Client: The target is a YjbQ family protein from a Chloroflexota bacterium: MTVRHEKITVPTTMREETIDITPRVKAAVTRAKVHEGFVAVTVAHTTAAVFVNENADPDVQKDLLTALERMVPRDAKYAHAEGNGPAHVKAVLVGNSVTLAIRNAEVELGTWQGLYFVELDGPRERTATITVIGD

The starting nanobody, numbered sequentially, is: EVQLVESGGGLVQTGDSLRLSCAASGSDFSYAIMAWFRQAPGKQRELVARVDYKGIAAYADFAKVRFTISRDTAKQTVYLQMSSLRPEDTAVYYCAVFDVTPDYWGQGTQVTVSS

Folding the sequences together gives this model.
Amino acid sequence: MTVRHEKITVPTTMREETIDITPRVKAAVTRAKVHEGFVAVTVAHTTAAVFVNENADPDVQKDLLTALERMVPRDAKYAHAEGNGPAHVKAVLVGNSVTLAIRNAEVELGTWQGLYFVELDGPRERTATITVIGD
Amino acid sequence: EVQLVESGGGLVQTGDSLRLSCAASGSDFSYAIMAWFRQAPGKQRELVARVDYKGIAAYADFAKVRFTISRDTAKQTVYLQMSSLRPEDTAVYYCAVFDVTPDYWGQGTQVTVSS
Repeated sequence: MTVRHEKITVPTTMREETIDITPRVKAAVTRAKVHEGFVAVTVAHTTAAVFVNENADPDVQKDLLTALERMVPRDAKYAHAEGNGPAHVKAVLVGNSVTLAIRNAEVELGTWQGLYFVELDGPRERTATITVIGD
Repeated sequence: EVQLVESGGGLVQTGDSLRLSCAASGSDFSYAIMAWFRQAPGKQRELVARVDYKGIAAYADFAKVRFTISRDTAKQTVYLQMSSLRPEDTAVYYCAVFDVTPDYWGQGTQVTVSS
């Protein structure tokens, strides 16, 4: 049983944006030499998140951010004093972790799936932790 | 040993162009994010642009119109084409590579834009 933790830096340029981290997660699985198990990507930040979505049409991520803004508008009233309340809410809606199976030394992703980091209160230097567990 | 070797800086006039290069060696960075940062005297370091493994670029607001980042994956080299340079672009420009921590940084190349 192997348990391996790696950290990646995700530098962001905009208040909100998505960043494809798929190959960095796949590389972590390769480095861990795990053939069967799980990989988890976790974000300790309260204004950023991770998710799996289509990784072929970039407009899918644009639509995601547009929909999140409609659900949690920046111009609504929030009690949080620092003014980034919408970013905290959006981060909870998206979630702070993704877990994927490892089969035959590969991260189990559908043909169209990729892993994304989403910035909701940038620009910032963000981090994510990649944890690989298995045999 | 990982090395990032920057080049292309110098003294230029307002309105000129420069192309910065940074060659990374000592590891496979095919899937890393490559980036340029800058630091002007008395200022905090700021991200100028980044480019991912597919060549998808992102820019700070001040750089969107005048700067272009690109990479040559086979050479493990990242470029910053800067045009219409202004005195406020004067800074030390740093190449950075983000794969697994620790992150790697070049030594910096000075860009000075005179009136």

Consultant: Every structure and binding outcome here comes from computation rather than experiment.

Client: The first variant is Tyr59→Phe + Phe98→Val. The binder's Tyr59, in CDR2, grazes target Thr13, while Phe98, in CDR3, rests against target Thr9 and Pro11.

Consultant: Predicted affinity is far lower, and no reliable pose emerges. Valine may be too small to cover Thr9 and Pro11, but the paired substitutions share the blame. The starting design remains the reference.

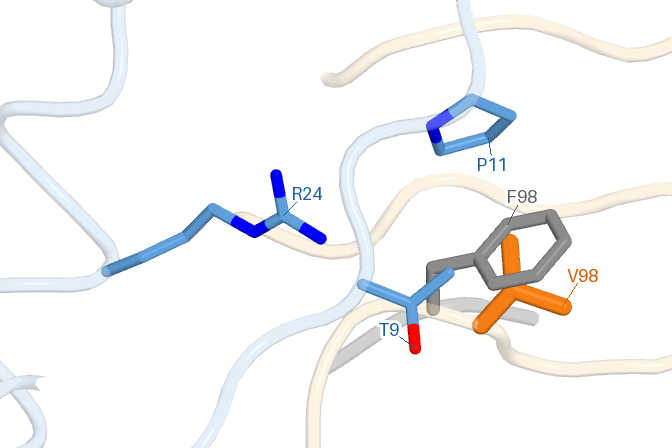
Phe98→Val near target Thr9, Pro11 and Arg24, with the old side chain gray, the new one orange and target residues blue. The close-ups each come from a single predicted structure, whose polar contacts are dashed; the discussion ignores those that don't recur across predictions.

Client: What about Phe98→Tyr alone, keeping a ring against target Thr9 and Pro11?

Consultant: It is predicted to diminish binding. Tyrosine keeps the packing and hydrogen-bonds to target Glu125, while binder Arg50 gains a bond to target Thr13. However, binder Asp103 now lies near Glu125, and repulsion may outweigh those gains.

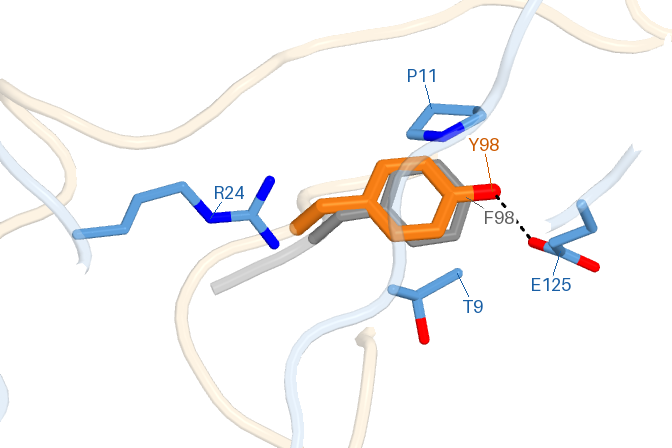
Phe98→Tyr with target Thr9, Pro11 and Glu125.

Client: And Phe98→Tyr + Thr101→Ser? Thr101, in CDR3, packs against target Lys7 and hydrogen-bonds to its backbone.

Consultant: Predicted affinity is higher, making this the reference. Ser101 bonds to target Glu6 and, through its backbone, Arg31, while Tyr98 keeps its packing. Since tyrosine alone falls short, serine makes the difference here, perhaps because losing a methyl group lets the loop settle differently.

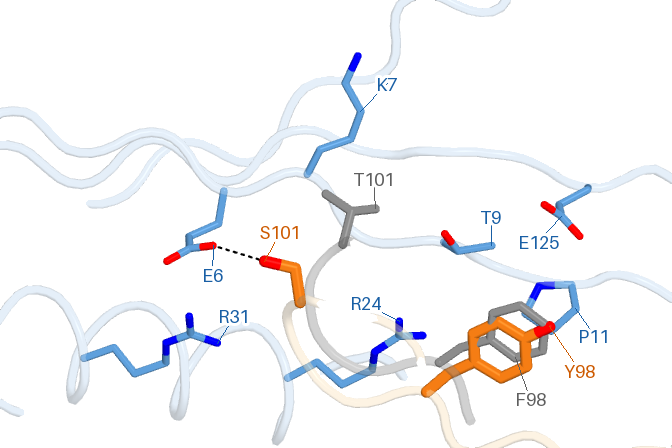
Phe98→Tyr + Thr101→Ser with target Glu6, Lys7, Thr9, Pro11 and Arg31.

Client: Next is Arg50→Gln + Lys54→Tyr, in CDR2. Arg50 forms a salt bridge with target Glu17, bonds to Thr13 and Pro11's backbone, and touches Ile19. Lys54 pairs with target Asp20 and bonds to Asn55.

Consultant: This variant is much less likely to bind, by the model, and has no dependable pose. Removing both positive charges facing these acidic residues probably costs too much, though their separate effects are unresolved.

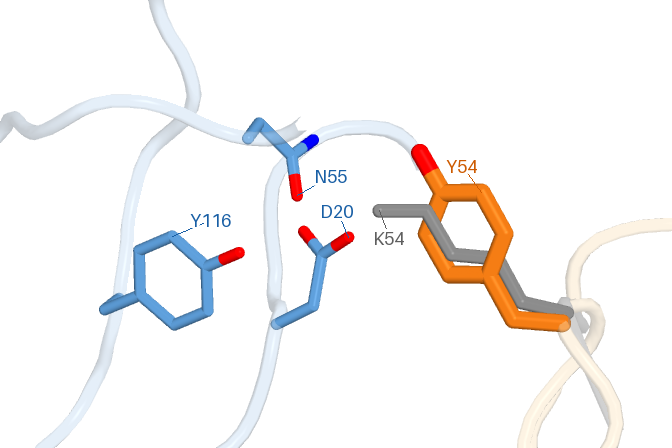
Lys54→Tyr, overlaid on the reference pose, with target Asp20, Asn55 and Tyr116.

Client: How does Asp103→Glu fare? This CDR3 aspartate hydrogen-bonds to target Thr9.

Consultant: Predicted affinity is much lower. The bond survives, but the longer side chain brings its charge near target Glu125. Despite some new contacts elsewhere, binder Val100 loses the target helix at Ala27, Ala28 and Arg31. Repulsion may be displacing the loop.

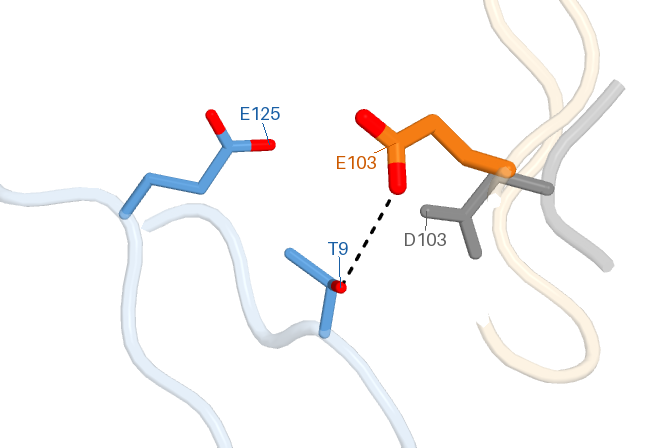
Asp103→Glu with target Thr9 and Glu125.

Client: Consider Lys54→Gln + Val100→Ile. Lys54 holds target Asp20 and Asn55; Val100, in CDR3, nestles against target Glu6, Ala27, Ala28 and Arg31.

Consultant: The pair is predicted to diminish binding. Gln54 only brushes its partners. Ile100 keeps the helix contacts and reaches target Ile8 and Arg24, but binder Ser101 loses its bond to Glu6. The missing salt bridge is a plausible cause, though isoleucine may contribute.

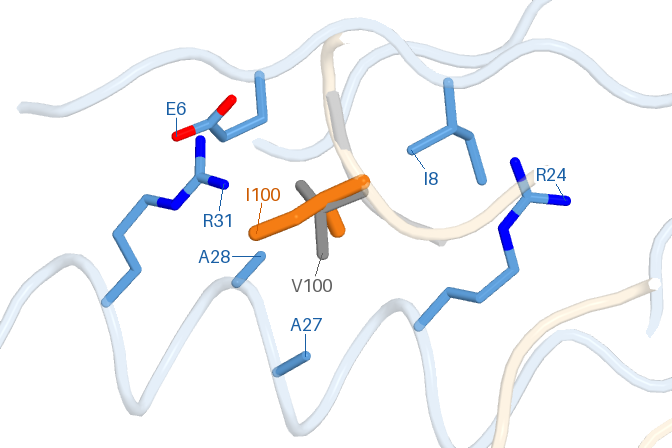
Val100→Ile with target Glu6, Ile8, Arg24, Ala27, Ala28 and Arg31.

Client: What of Arg50→Trp + Asp99→Leu? Arg50 contacts target Pro11, Thr13, Glu17 and Ile19. Asp99, in CDR3, bonds to target Arg24 through its backbone.

Consultant: Together they are predicted to boost binding, and become the reference. Trp50 gives up the salt bridge but hydrogen-bonds to Glu17 and lies against Ile19. Leu99 keeps the backbone bond and adds packing on Arg24 and Ala27. Extra nonpolar contact probably helps, even with binder Asp52 now near target Asp20, but neither substitution can be credited alone.

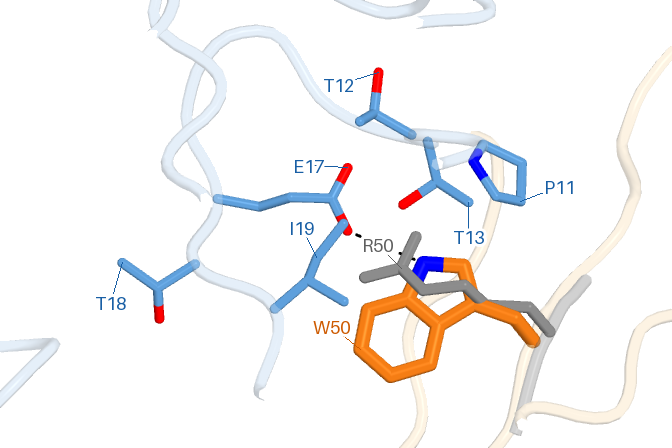
Arg50→Trp with target Pro11, Thr13, Glu17 and Ile19.

Client: Then Tyr53→Asp + Tyr98→His? Tyr53, in CDR2, bonds to target Asp20 and Asn55 and packs against Asp20 and Pro23. Tyr98 covers target Thr9 and Pro11.

Consultant: Predicted affinity is far lower, without a credible pose. Aspartate would put negative charge beside Asp20, and histidine offers a smaller, more polar ring. Either could be responsible.

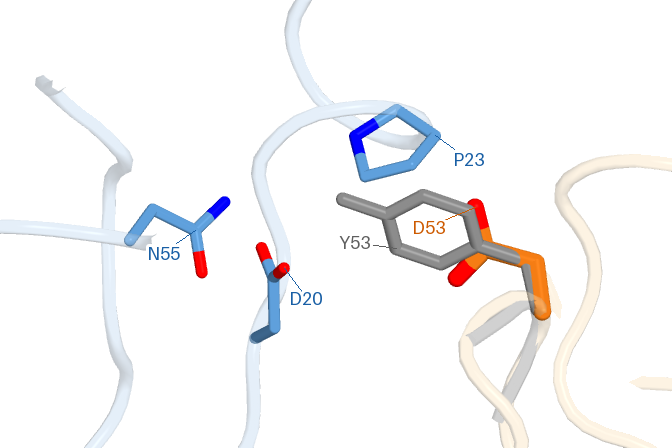
Tyr53→Asp, overlaid on the reference pose, with target Asp20, Pro23 and Asn55.

Client: What happens with Tyr98→Asp + Asp103→Glu? Both original residues touch target Thr9, and Tyr98 also meets Pro11.

Consultant: By the model, binding is much less likely. The nanobody adopts a different pose, where Asp98 contacts target Ile8 and Thr9 and pairs with Arg24, and Glu103 pairs with target Arg4. These salt bridges apparently cannot make up for the original arrangement.

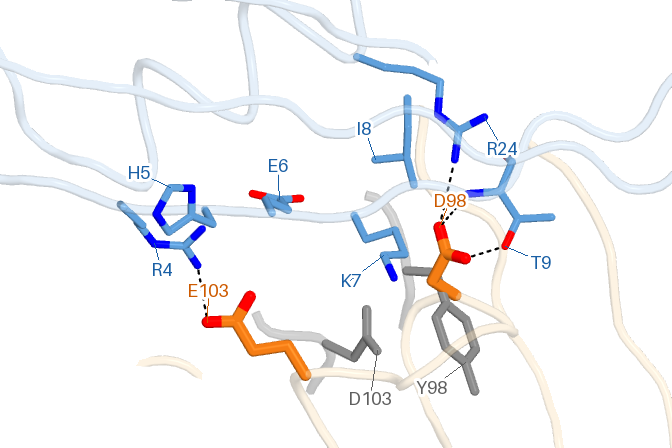
Tyr98→Asp + Asp103→Glu, with the old binder overlaid on the new pose, near target Arg4, Ile8, Thr9 and Arg24.

Client: And Lys54→Val alone, replacing the partner of target Asp20 and Asn55?

Consultant: Predicted affinity is lower. Valine makes no lasting target contact, and binder Val100 slips away from target Glu6. This suggests that lysine's reach and charge matter, consistent with the glutamine and tyrosine variants.

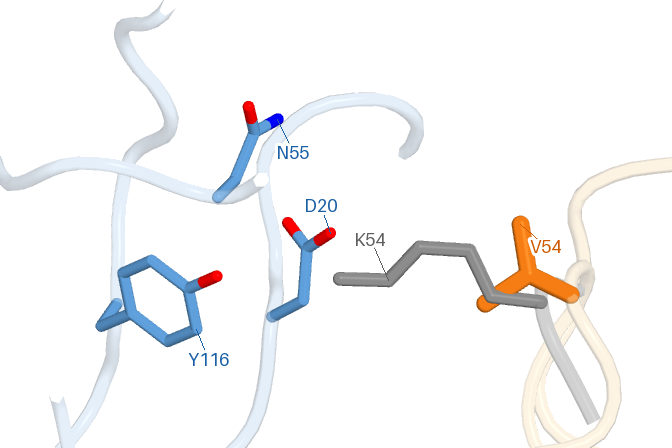
Lys54→Val with target Asp20, Asn55 and Tyr116.

Client: Does Asp103→Glu behave differently in the current reference? The aspartate still bonds to target Thr9.

Consultant: It is again predicted to diminish binding sharply. Glu103 keeps that bond but approaches target Glu125. Binder Trp50 gains contact with target Pro11, while Leu99 loses target Arg24 and Ala27. In both backgrounds, the longer acid seems to pull CDR3 away from the helix.

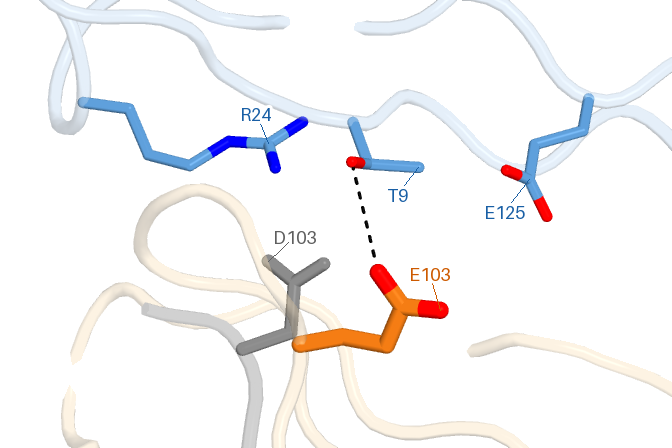
Asp103→Glu with target Thr9, Arg24 and Glu125.

Client: In CDR1, what about Phe29→Leu + Tyr31→Leu? Phe29 has no persistent target contact, and Tyr31 leans on target Pro23.

Consultant: Predicted affinity is essentially unchanged, so the reference stays. Leu29 remains off the interface and Leu31 still meets Pro23, suggesting that this contact needs no aromatic ring.

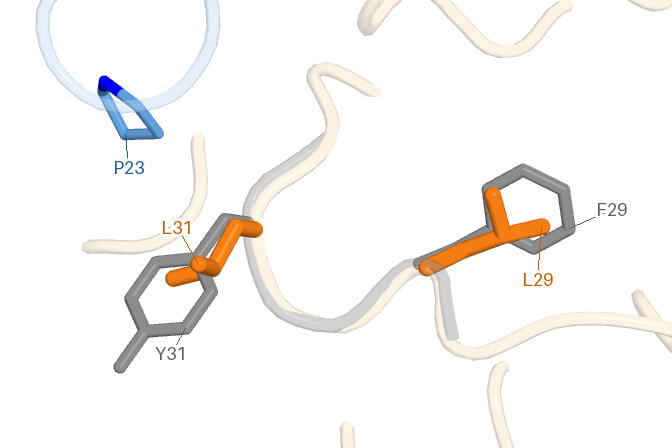
Phe29→Leu + Tyr31→Leu with target Pro23.

Client: And Ile33→Leu, also in CDR1? Ile33 only skims target Ile19, Asp20 and Arg24.

Consultant: This one is more likely to bind, by the model, and takes over as the reference. Leu33 packs against target Pro11, and binder Ile56 gains contact with target Pro58. Branching farther from the backbone may suit this nonpolar patch better.

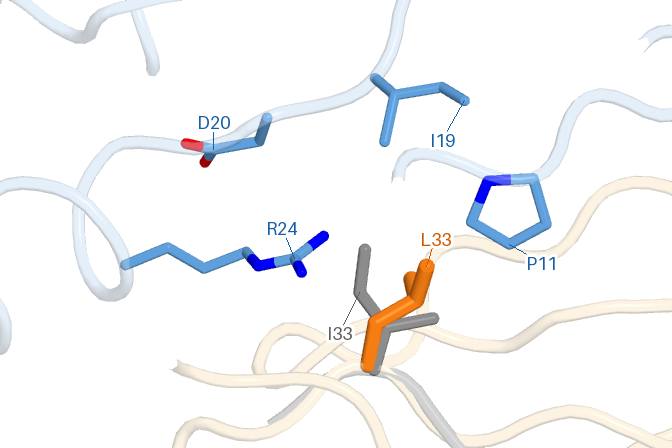
Ile33→Leu with target Pro11, Ile19, Asp20 and Arg24.

Client: How about Leu33→Met, at that same contact with target Pro11?

Consultant: Predicted binding is about level, and leucine stays. Methionine touches both Pro11 and Ile19, and binder Trp50 adds packing on target Glu17, but Ile56 loses target Pro58. The gains and loss may cancel.

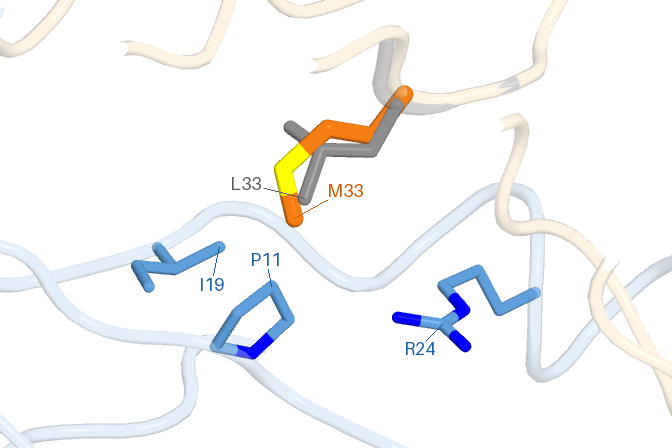
Leu33→Met with target Pro11, Ile19 and Arg24.

Client: What does Ile56→Val do? That CDR2 isoleucine touches target Pro58.

Consultant: It leaves predicted affinity about the same, so isoleucine is retained. The shorter valine has no stable target contact, implying that touching Pro58 contributes little.

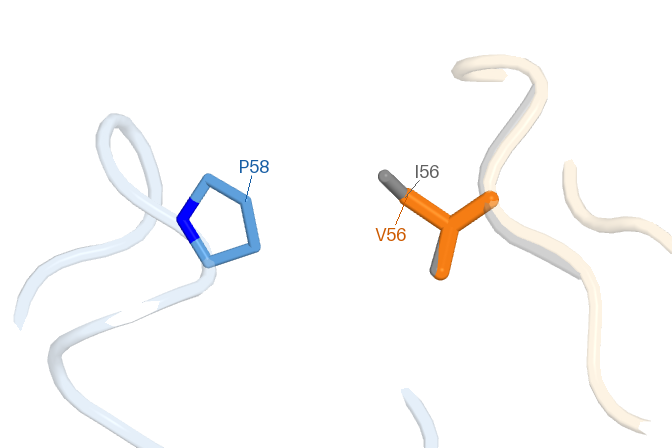
Ile56→Val with target Pro58.

Client: And Tyr98→His + Ser101→Asp? Tyr98 sits on target Thr9 and Pro11. Ser101 bonds through its backbone to target Glu6 and Arg31, and also to Lys7's backbone.

Consultant: Predicted affinity is far lower, and the pose is uncertain. Aspartate could repel Glu6, while histidine may cover Pro11 poorly. Neither is tested alone.

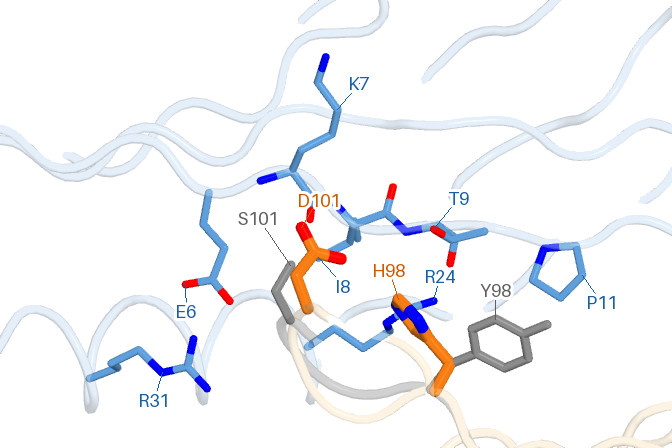
Tyr98→His + Ser101→Asp, overlaid on the reference pose, with target Glu6, Lys7, Thr9, Pro11 and Arg31.

Client: Which design comes out best overall?

Consultant: The one carrying Ile33→Leu + Arg50→Trp + Phe98→Tyr + Asp99→Leu + Thr101→Ser. Its predicted affinity is far higher than the starting design's, and its interface is modelled with confidence.

Its sequence is: EVQLVESGGGLVQTGDSLRLSCAASGSDFSYALMAWFRQAPGKQRELVAWVDYKGIAAYADFAKVRFTISRDTAKQTVYLQMSSLRPEDTAVYYCAVYLVSPDYWGQGTQVTVSS

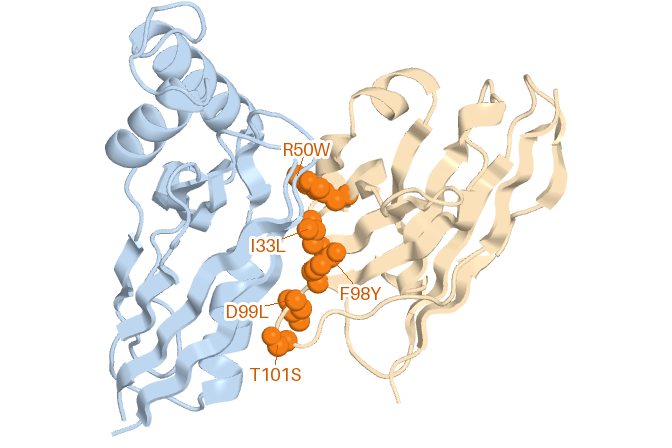
The final complex, with the target pale blue, the binder pale orange and side chains that differ from the start as orange spheres.

Client: So what does this target want from a binder?

Consultant: The predictions favor nonpolar cover around target Thr9, Pro11 and Ile19: a large aromatic ring at binder position 98, leucine or methionine at 33, and framework Leu47 beside Pro11. They favor Trp50 and Leu99 as a pair, meeting target Glu17 and Ile19 on one side and Arg24 and Ala27 on the other, with Val100 against the same helix.

For polar contacts, they favor a long, positive Lys54 and the hydrogen-bonding Tyr53 facing target Asp20 and Asn55, a small Ser101 alongside Tyr98, and the short Asp103 at target Thr9. Binder positions 29, 31 and 56 tolerate the smaller nonpolar residues tried.

They argue against removing the charge at 54 or lengthening 103 toward target Glu125. On the weaker evidence of paired substitutions, they also discourage small or polar residues at 98 and new acids facing target Asp20 or Glu6.